# Designing a minibinder against thioredoxin domain-containing protein 17

The target is thioredoxin domain-containing protein 17 from Atta, or possibly one domain of it.

Target sequence: MVPSIERRYVQGYEKFLEITNLGSPEQPNYVLFTGTKLPDTGKSWCSDCVEAEPFIETGFADAPQGTILLTVEVGNRAFWKDPNCPFRTNRCTRLKVLPTLVKWRTEKRLEGDQLLNSDLIEMLLSDVDAD

Starting binder: EEEEEEEEEEEELRRFRRRRKRILRNGDLPEFRRFFREFQRLFRRYISDRNSDNGDDDDSNGGSDEEMLKFIAREFRDFKEEVRRRIRKKEEKQ

Computed backbone of the complex, before any changes:
Amino acid sequence: MVPSIERRYVQGYEKFLEITNLGSPEQPNYVLFTGTKLPDTGKSWCSDCVEAEPFIETGFADAPQGTILLTVEVGNRAFWKDPNCPFRTNRCTRLKVLPTLVKWRTEKRLEGDQLLNSDLIEMLLSDVDAD
Amino acid sequence: EEEEEEEEEEEELRRFRRRRKRILRNGDLPEFRRFFREFQRLFRRYISDRNSDNGDDDDSNGGSDEEMLKFIAREFRDFKEEVRRRIRKKEEKQ
Repeated sequence: MVPSIERRYVQGYEKFLEITNLGSPEQPNYVLFTGTKLPDTGKSWCSDCVEAEPFIETGFADAPQGTILLTVEVGNRAFWKDPNCPFRTNRCTRLKVLPTLVKWRTEKRLEGDQLLNSDLIEMLLSDVDAD
Repeated sequence: EEEEEEEEEEEELRRFRRRRKRILRNGDLPEFRRFFREFQRLFRRYISDRNSDNGDDDDSNGGSDEEMLKFIAREFRDFKEEVRRRIRKKEEKQ
């Protein structure tokens, strides 16, 4: 079994904006928003995000070759909990909960405990028609 | 108004289940591919309804849409496995 997807990682809102800028030549197909990893554990402060990781890995195992998954670490817990967090207020992201997986540049997303359901993740990834 | 929408959804789901059952019994690869589009259409419908307008904490009926999404996703997985089984059987005969 050969992993076929391209994984990219950025930290913070400014890097997210840069990599998804319309002038950027390779837009991601999916964006996963998650809590930033803690230095002492190497795991996200967001326990729901940590719990979802194996289901997300399973769901992307059969993704078409060349699929680009961008993982965005939104920041530490205090940054995320601020009601003025730019990920919450930006019209393109409008985040309410972590983790959130977005089919980029579409209205389709899975949020929170939906990402503990590999059937839902696989369904989102199987939605390949042009919108 | 809401009762009429629920009746239409239930009837549409029953028709979907009947088509799925018929296709699994007698369908060929082109019919399987066409029916994958039906799963995608239903998924788009219910995921869009859940995500379109921001519902607040009074989503007692929102559980029905979420249960429908989980059901559709499980049915899709089962359908994919059956299609793979049929493709494998056809290759073994050749």

Every structure and every verdict on binding here comes from computation, not from experiment.

## The binder's second and third helices

What happens when binder Ala73, which rests against the target's Asp119 and Leu120, is swapped to Asp? Predicted affinity decreases, and the model cannot place the variant reliably. A carboxylate here would face a like charge and a hydrophobic side chain, probably a poor fit with both. The starting design remains the reference.

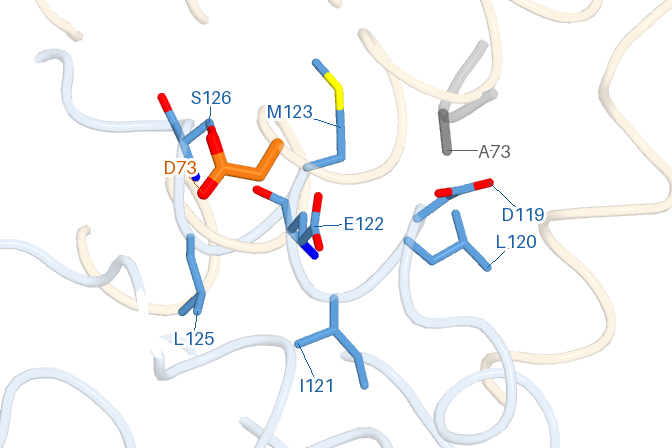
Ala73 to Asp, laid onto the earlier pose near target Asp119 and Leu120, with the old side chain gray, the new one orange and target residues blue. The close-ups each come from a single predicted structure, whose polar contacts are dashed; the text follows the consensus of the predictions, so the two can differ.

How does the binder fare with Glu2 to Ile, Arg50 to Tyr and Asn51 to Leu? Glu2 has no stable target contact, Arg50 forms a salt bridge with target Glu111 and leans on Gln114, and Asn51 grazes target Glu107 and Arg109. The set is computed to be unfavorable, with no dependable pose. Losing polar groups beside charged target residues may be responsible, but no swap is isolated.

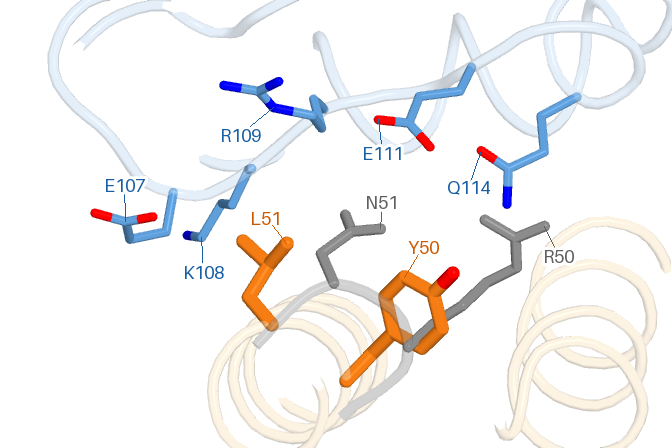
Arg50 to Tyr and Asn51 to Leu, near target Glu107, Arg109, Glu111 and Gln114.

What if Arg50 to Tyr and Asn51 to Leu come instead with Phe32 to Met, at another binder position without steady target contact? This variant is also less likely to bind, by the model, and its placement is uncertain. Suspicion falls on the shared pair, without distinguishing between them.

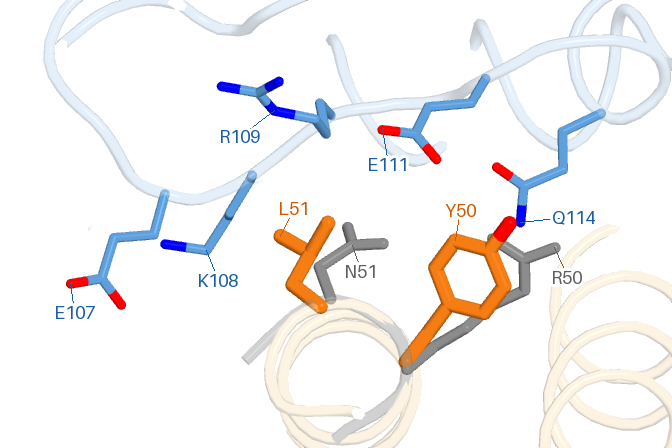
Arg50 to Tyr and Asn51 to Leu in this variant, with target residues Glu107 to Arg109, Glu111 and Gln114.

What comes of Phe36 to Arg together with Lys70 to Phe? Binder Phe36 makes no lasting target contact, while Lys70 only brushes target Asn117 and Leu120. Predicted affinity increases, and this variant becomes the reference. Arg36 forms a salt bridge with target Glu122, and Phe70 lies against Gln114 and Leu120. Elsewhere, binder Ile72 reaches target Met123 and binder Asn54 hydrogen-bonds to target Arg94, while binder Phe76 leaves target Ser126. Either the charge pairing or the aromatic cover over a leucine could explain the gain.

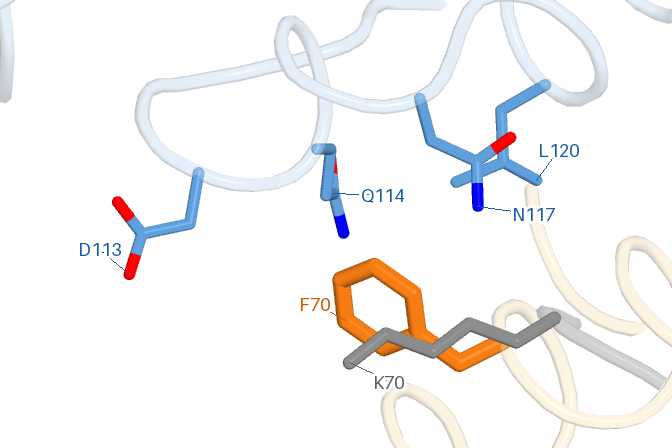
Lys70 to Phe, near target Gln114, Asn117 and Leu120.

## Around the target's C-terminal helix and tail

What do Arg36 to Glu, Arg44 to His and Ile72 to Leu do together? Binder Arg36 pairs with target Glu122, and Ile72 touches target Met123. Binder Arg44 pairs with target Asp129 but also sits near the like charge of Lys108. The combination is predicted to destabilize the complex, and no trustworthy pose emerges. Glu36 would face another acid and His44 would be mostly uncharged, so disrupted salt bridges are a plausible cause.

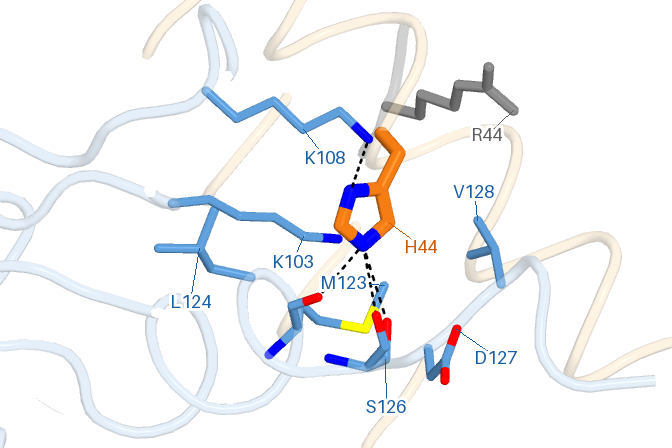
Arg44 to His, near target Lys108, Asp127 and Val128.

And Arg44 to Leu alone, at that binder position between target Lys108 and Asp129? Predicted affinity decreases sharply, leaving the binder without a clear placement. In this reference, the salt bridge to Asp129 seems to be worth more than relief from the repulsion with Lys108.

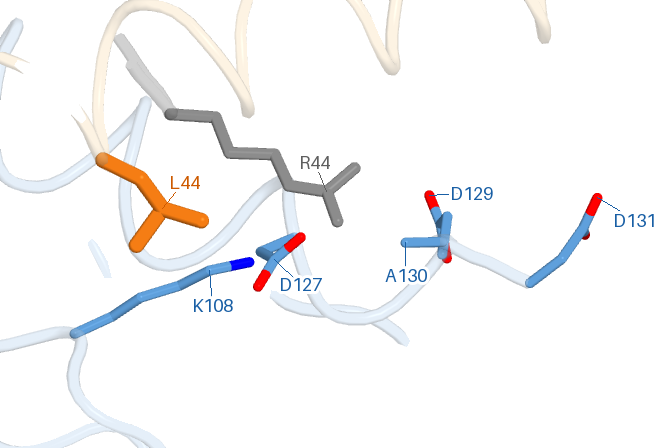
Arg44 to Leu, near target Lys108, Asp127 and Asp129.

How does a variant with Ser48 to Thr, Arg77 to Asn and Lys80 to Pro compare? Binder Ser48 skims target Lys108, Arg77 pairs with target Asp119, and Lys80 pairs with both Asp119 and Glu122. It is much less likely to bind, by the model, which finds no convincing pose. The swaps strip positive charge from opposite an acidic patch, and proline tends to break helices; either could contribute.

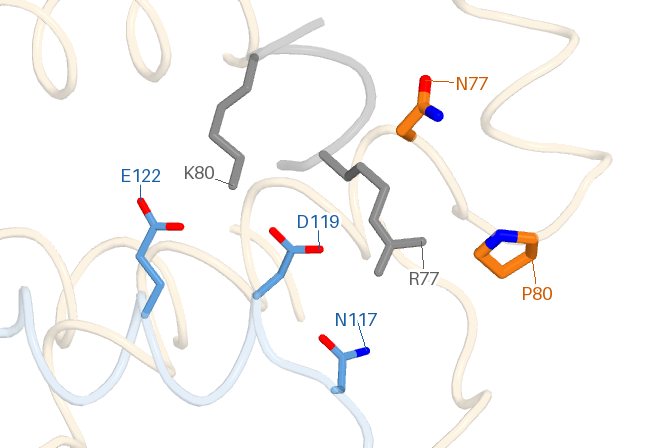
Arg77 to Asn and Lys80 to Pro, laid onto the earlier pose near target Asp119 and Glu122.

What about Leu69 to Gln, where the binder's leucine makes only glancing contact with target Gln114 and Leu120? The swap is computed to be strongly unfavorable, and the pose becomes uncertain. Such light contacts do not explain so large an effect. Leu69 may support the binder's own fold or keep water away from neighboring hydrophobic groups.

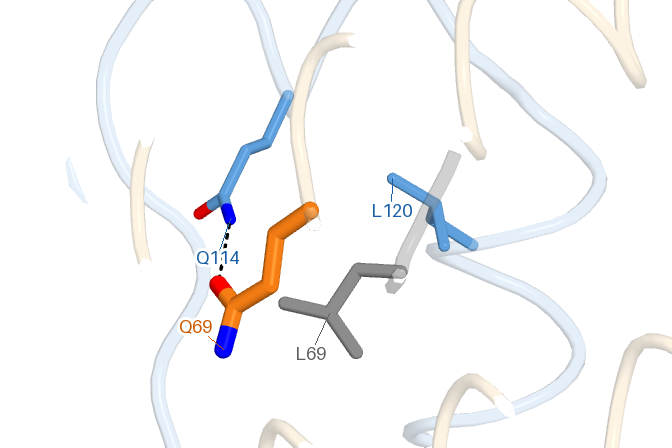
Leu69 to Gln, near target Gln114 and Leu120.

Where do Arg36 to Leu and Ser52 to Tyr lead? Binder Arg36 holds its salt bridge with target Glu122, and Ser52 has no regular partner on the target. Predicted affinity decreases. Leu36 meets target Val128, while Tyr52 finds no steady contact. Other contacts shift: binder Gln40 and Phe43 reach target Lys108 and binder Phe76 regains target Ser126, but the binder's Phe70 loses Gln114 and its Asn54 loses Arg94. The missing salt bridge is a likely cost, though the swaps are not separated.

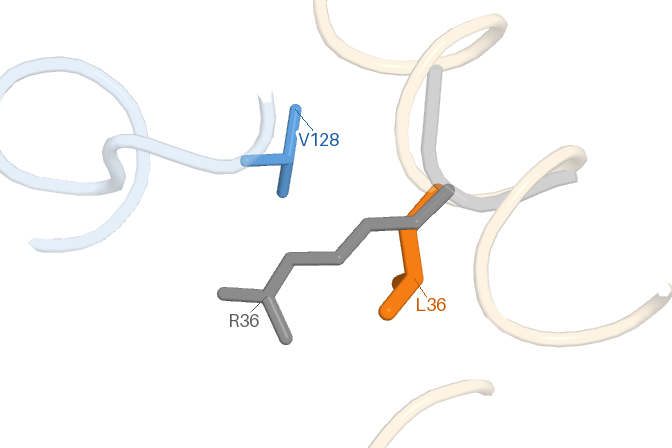
Arg36 to Leu near target Val128, with the old binder laid onto the new pose.

What follows from Arg36 to Tyr, Phe39 to Trp and Arg50 to Met? The binder's two arginines pair with target Glu122 and Glu111 respectively, and Phe39 lightly touches target Met123. The trio is predicted to destabilize the complex greatly, with no reliable arrangement found. Neither replacement for arginine can form a salt bridge, and tryptophan may crowd the interface, but the blame cannot be divided.

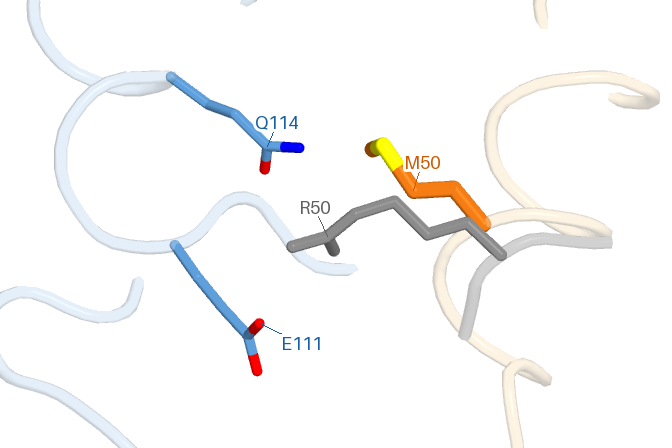
Arg50 to Met, near target Glu111 and Gln114.

What does Gln40 to Ile do, given that the binder's glutamine now just grazes target Met123, Ser126 and Asp127? Predicted affinity increases substantially, making this the new reference. Ile40 sits snugly against those same residues. Binder Arg36 gains a hydrogen bond to target Ser126, while binder Asn54 loses its bond to target Arg94. A compact hydrophobic side chain probably fills the space beside Met123 better than a flexible amide, and this time the gain belongs to a single swap.

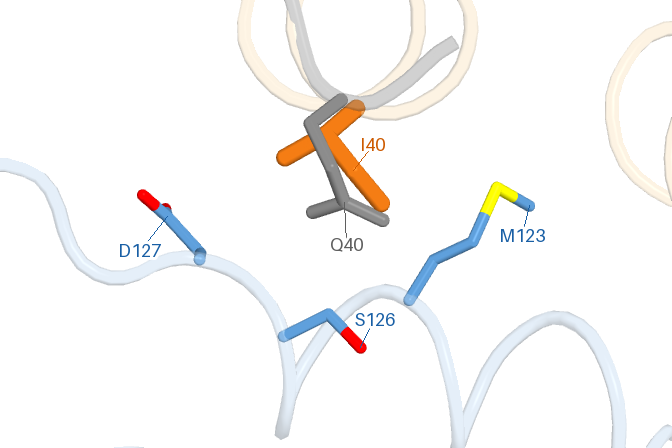
Gln40 to Ile, near target Met123, Ser126 and Asp127.

## Between the target's tail and its strand

With Ile40 in place, what is the effect of Arg44 to Gly? Binder Arg44 lies along target Asp127 and Asp129 and forms salt bridges with both, still close to Lys108. The variant is far less likely to bind, by the model. Gly44 makes only marginal contact with Lys108, and binder Arg36 loses its hydrogen bond to target Ser126. Glycine offers nothing to replace the arginine's contacts and may also loosen the helix.

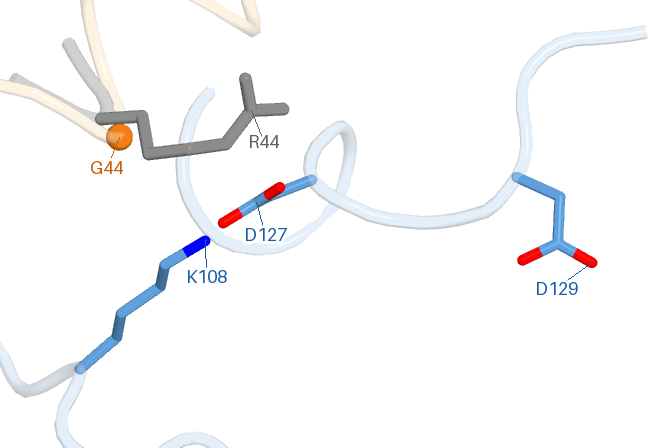
Arg44 to Gly, near target Lys108, Asp127 and Asp129.

What if Arg44 to Leu is combined with Ile47 to Leu and Arg50 to Tyr? Binder Arg44 has the salt bridges just described, Ile47 touches target Lys108, and Arg50 no longer has a steady target contact. The combination is predicted to stabilize the complex, and all three swaps enter the reference. Leu44 rests on Lys108, Leu47 spans Lys108 and Leu110, and Tyr50 brushes Gln114. Binder Phe39 settles on target Met123, Ile40 shifts from target Asp127 to Val128, and binder Arg41 hydrogen-bonds to the Val128 backbone. Binder Arg36 lets go of target Ser126, and binder Phe43 of target Leu124.

Since Arg44 to Leu was strongly unfavorable alone in the earlier reference, context evidently matters. With Ile40 and Leu47 nearby, it may complete a hydrophobic surface that compensates for the lost salt bridges.

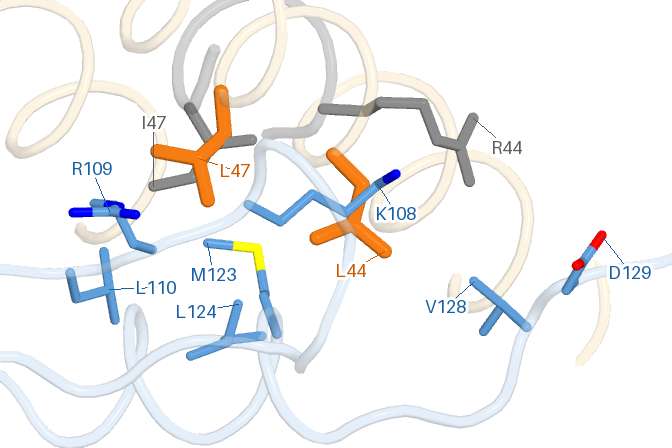
Arg44 to Leu and Ile47 to Leu, near target Lys108, Leu110, Val128 and Asp129.

## The binder's loop and the edges of the interface

What changes with Gly55 to Asp, in the binder loop that skims target Lys96? Predicted affinity stays about the same, so the reference stands. Asp55 forms a salt bridge with target Arg94 but also approaches the like charge of Glu107, and binder Arg37 gains a salt bridge with target Asp131. Attraction and repulsion may cancel, and exposed charge pairs often contribute little.

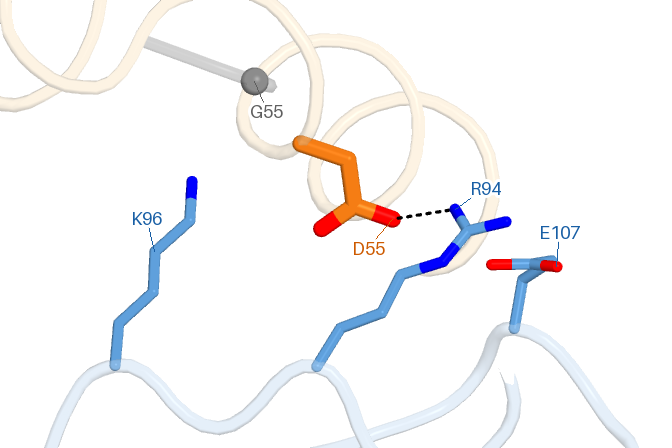
Gly55 to Asp, near target Arg94, Lys96 and Glu107.

How about Asn54 to Ser, where the binder residue has a backbone hydrogen bond with target Lys96? The swap is computed to be roughly neutral and is not kept. Ser54 has only faint contact with Lys96, suggesting that this hydrogen bond carries little weight.

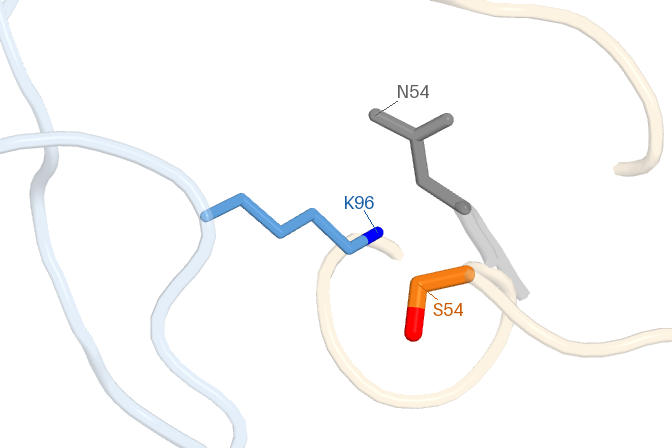
Asn54 to Ser, beside target Lys96.

What results from Glu4 to Ala with Glu66 to Thr? Binder Glu4 has no consistent target contact, whereas Glu66 hydrogen-bonds to target Gln114. Predicted affinity decreases. Neither new residue holds a target contact, and the links from binder Phe39, Asn54 and Phe76 to target Met123, Lys96 and Asp119, respectively, disappear. Threonine is probably too short to reach Gln114, although an effect of Ala4 cannot be excluded.

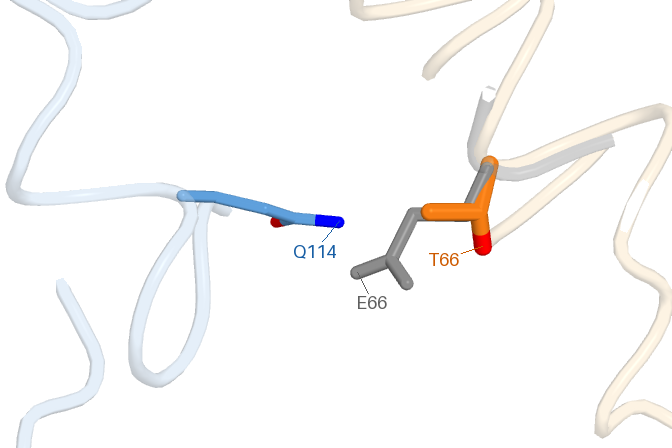
Glu66 to Thr, beside target Gln114.

What happens when Asn54 to Ser is paired with Arg77 to His? Binder Asn54 has its backbone bond with target Lys96, and Arg77 now rests against target Asp119 without a salt bridge. By the model, binding is about as likely as before, and the reference is retained. Ser54 has no steady contact, and His77 only grazes Asp119. Arg77 seems dispensable here, perhaps because binder Lys80 already pairs with that acid.

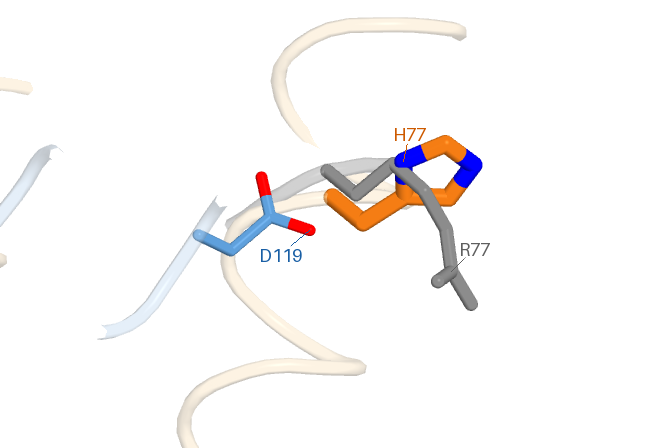
Arg77 to His, beside target Asp119.

And if Arg77 to His comes with Arg15 to Ala and Asn51 to Leu? Binder Arg77 touches target Asp119, and Arg15 has no stable target contact. Asn51 now hydrogen-bonds to the backbone of target Glu107 and Arg109 and lies against Arg109. The set is computed to be highly unfavorable, with no credible pose. Because His77 was just tolerated, Leu51 is the leading suspect: its side chain cannot hydrogen-bond to the target's strand. Every variant carrying it has lost predicted affinity, though it never appears alone.

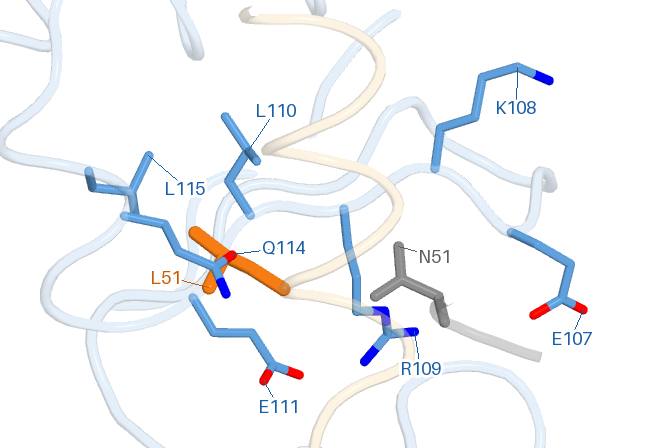
Asn51 to Leu, laid onto the earlier pose near target Glu107, Lys108 and Arg109.

## What this target wants from a binder

The best design carries Phe36 to Arg, Gln40 to Ile, Arg44 to Leu, Ile47 to Leu, Arg50 to Tyr and Lys70 to Phe. Its predicted affinity is far above that of the start, and its interface is modelled with confidence.

Best design: EEEEEEEEEEEELRRFRRRRKRILRNGDLPEFRRFRREFIRLFLRYLSDYNSDNGDDDDSNGGSDEEMLFFIAREFRDFKEEVRRRIRKKEEKQ

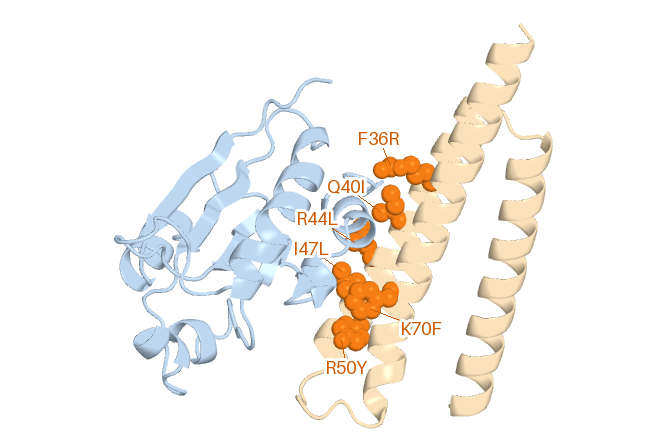
The whole final complex, with the target pale blue, the binder pale orange and side chains that differ from the start as orange spheres.

The predictions favor a hydrophobic center over the target's Leu120 and Met123, supplied by binder Phe39, Ile40, Phe43, Phe70, Phe76 and the small Ala73. Ile40, which also reaches target Val128, has the clearest individual support. Binder Leu44 and Leu47 extend this surface to target Lys108 and Leu110, but leucine at 44 is favored only in combination.

Around that center, the predictions favor matched polar groups: positive binder residues at 36 and 80 facing the target's Glu122 and Asp119, Asn51 bonding to the backbone of the target's strand, and Glu66 reaching target Gln114. These rest on contacts and combined swaps, so they are less certain. Binder positions 54, 55 and 77 tolerate the conservative or polar swaps Ser, Asp and His, respectively.

The predictions argue against an acid at binder position 73, glutamine at 69, and removing Arg44 without compensating contacts. More tentatively, they disfavor leucine at 51, proline at 80 and giving up the positive charge at 36.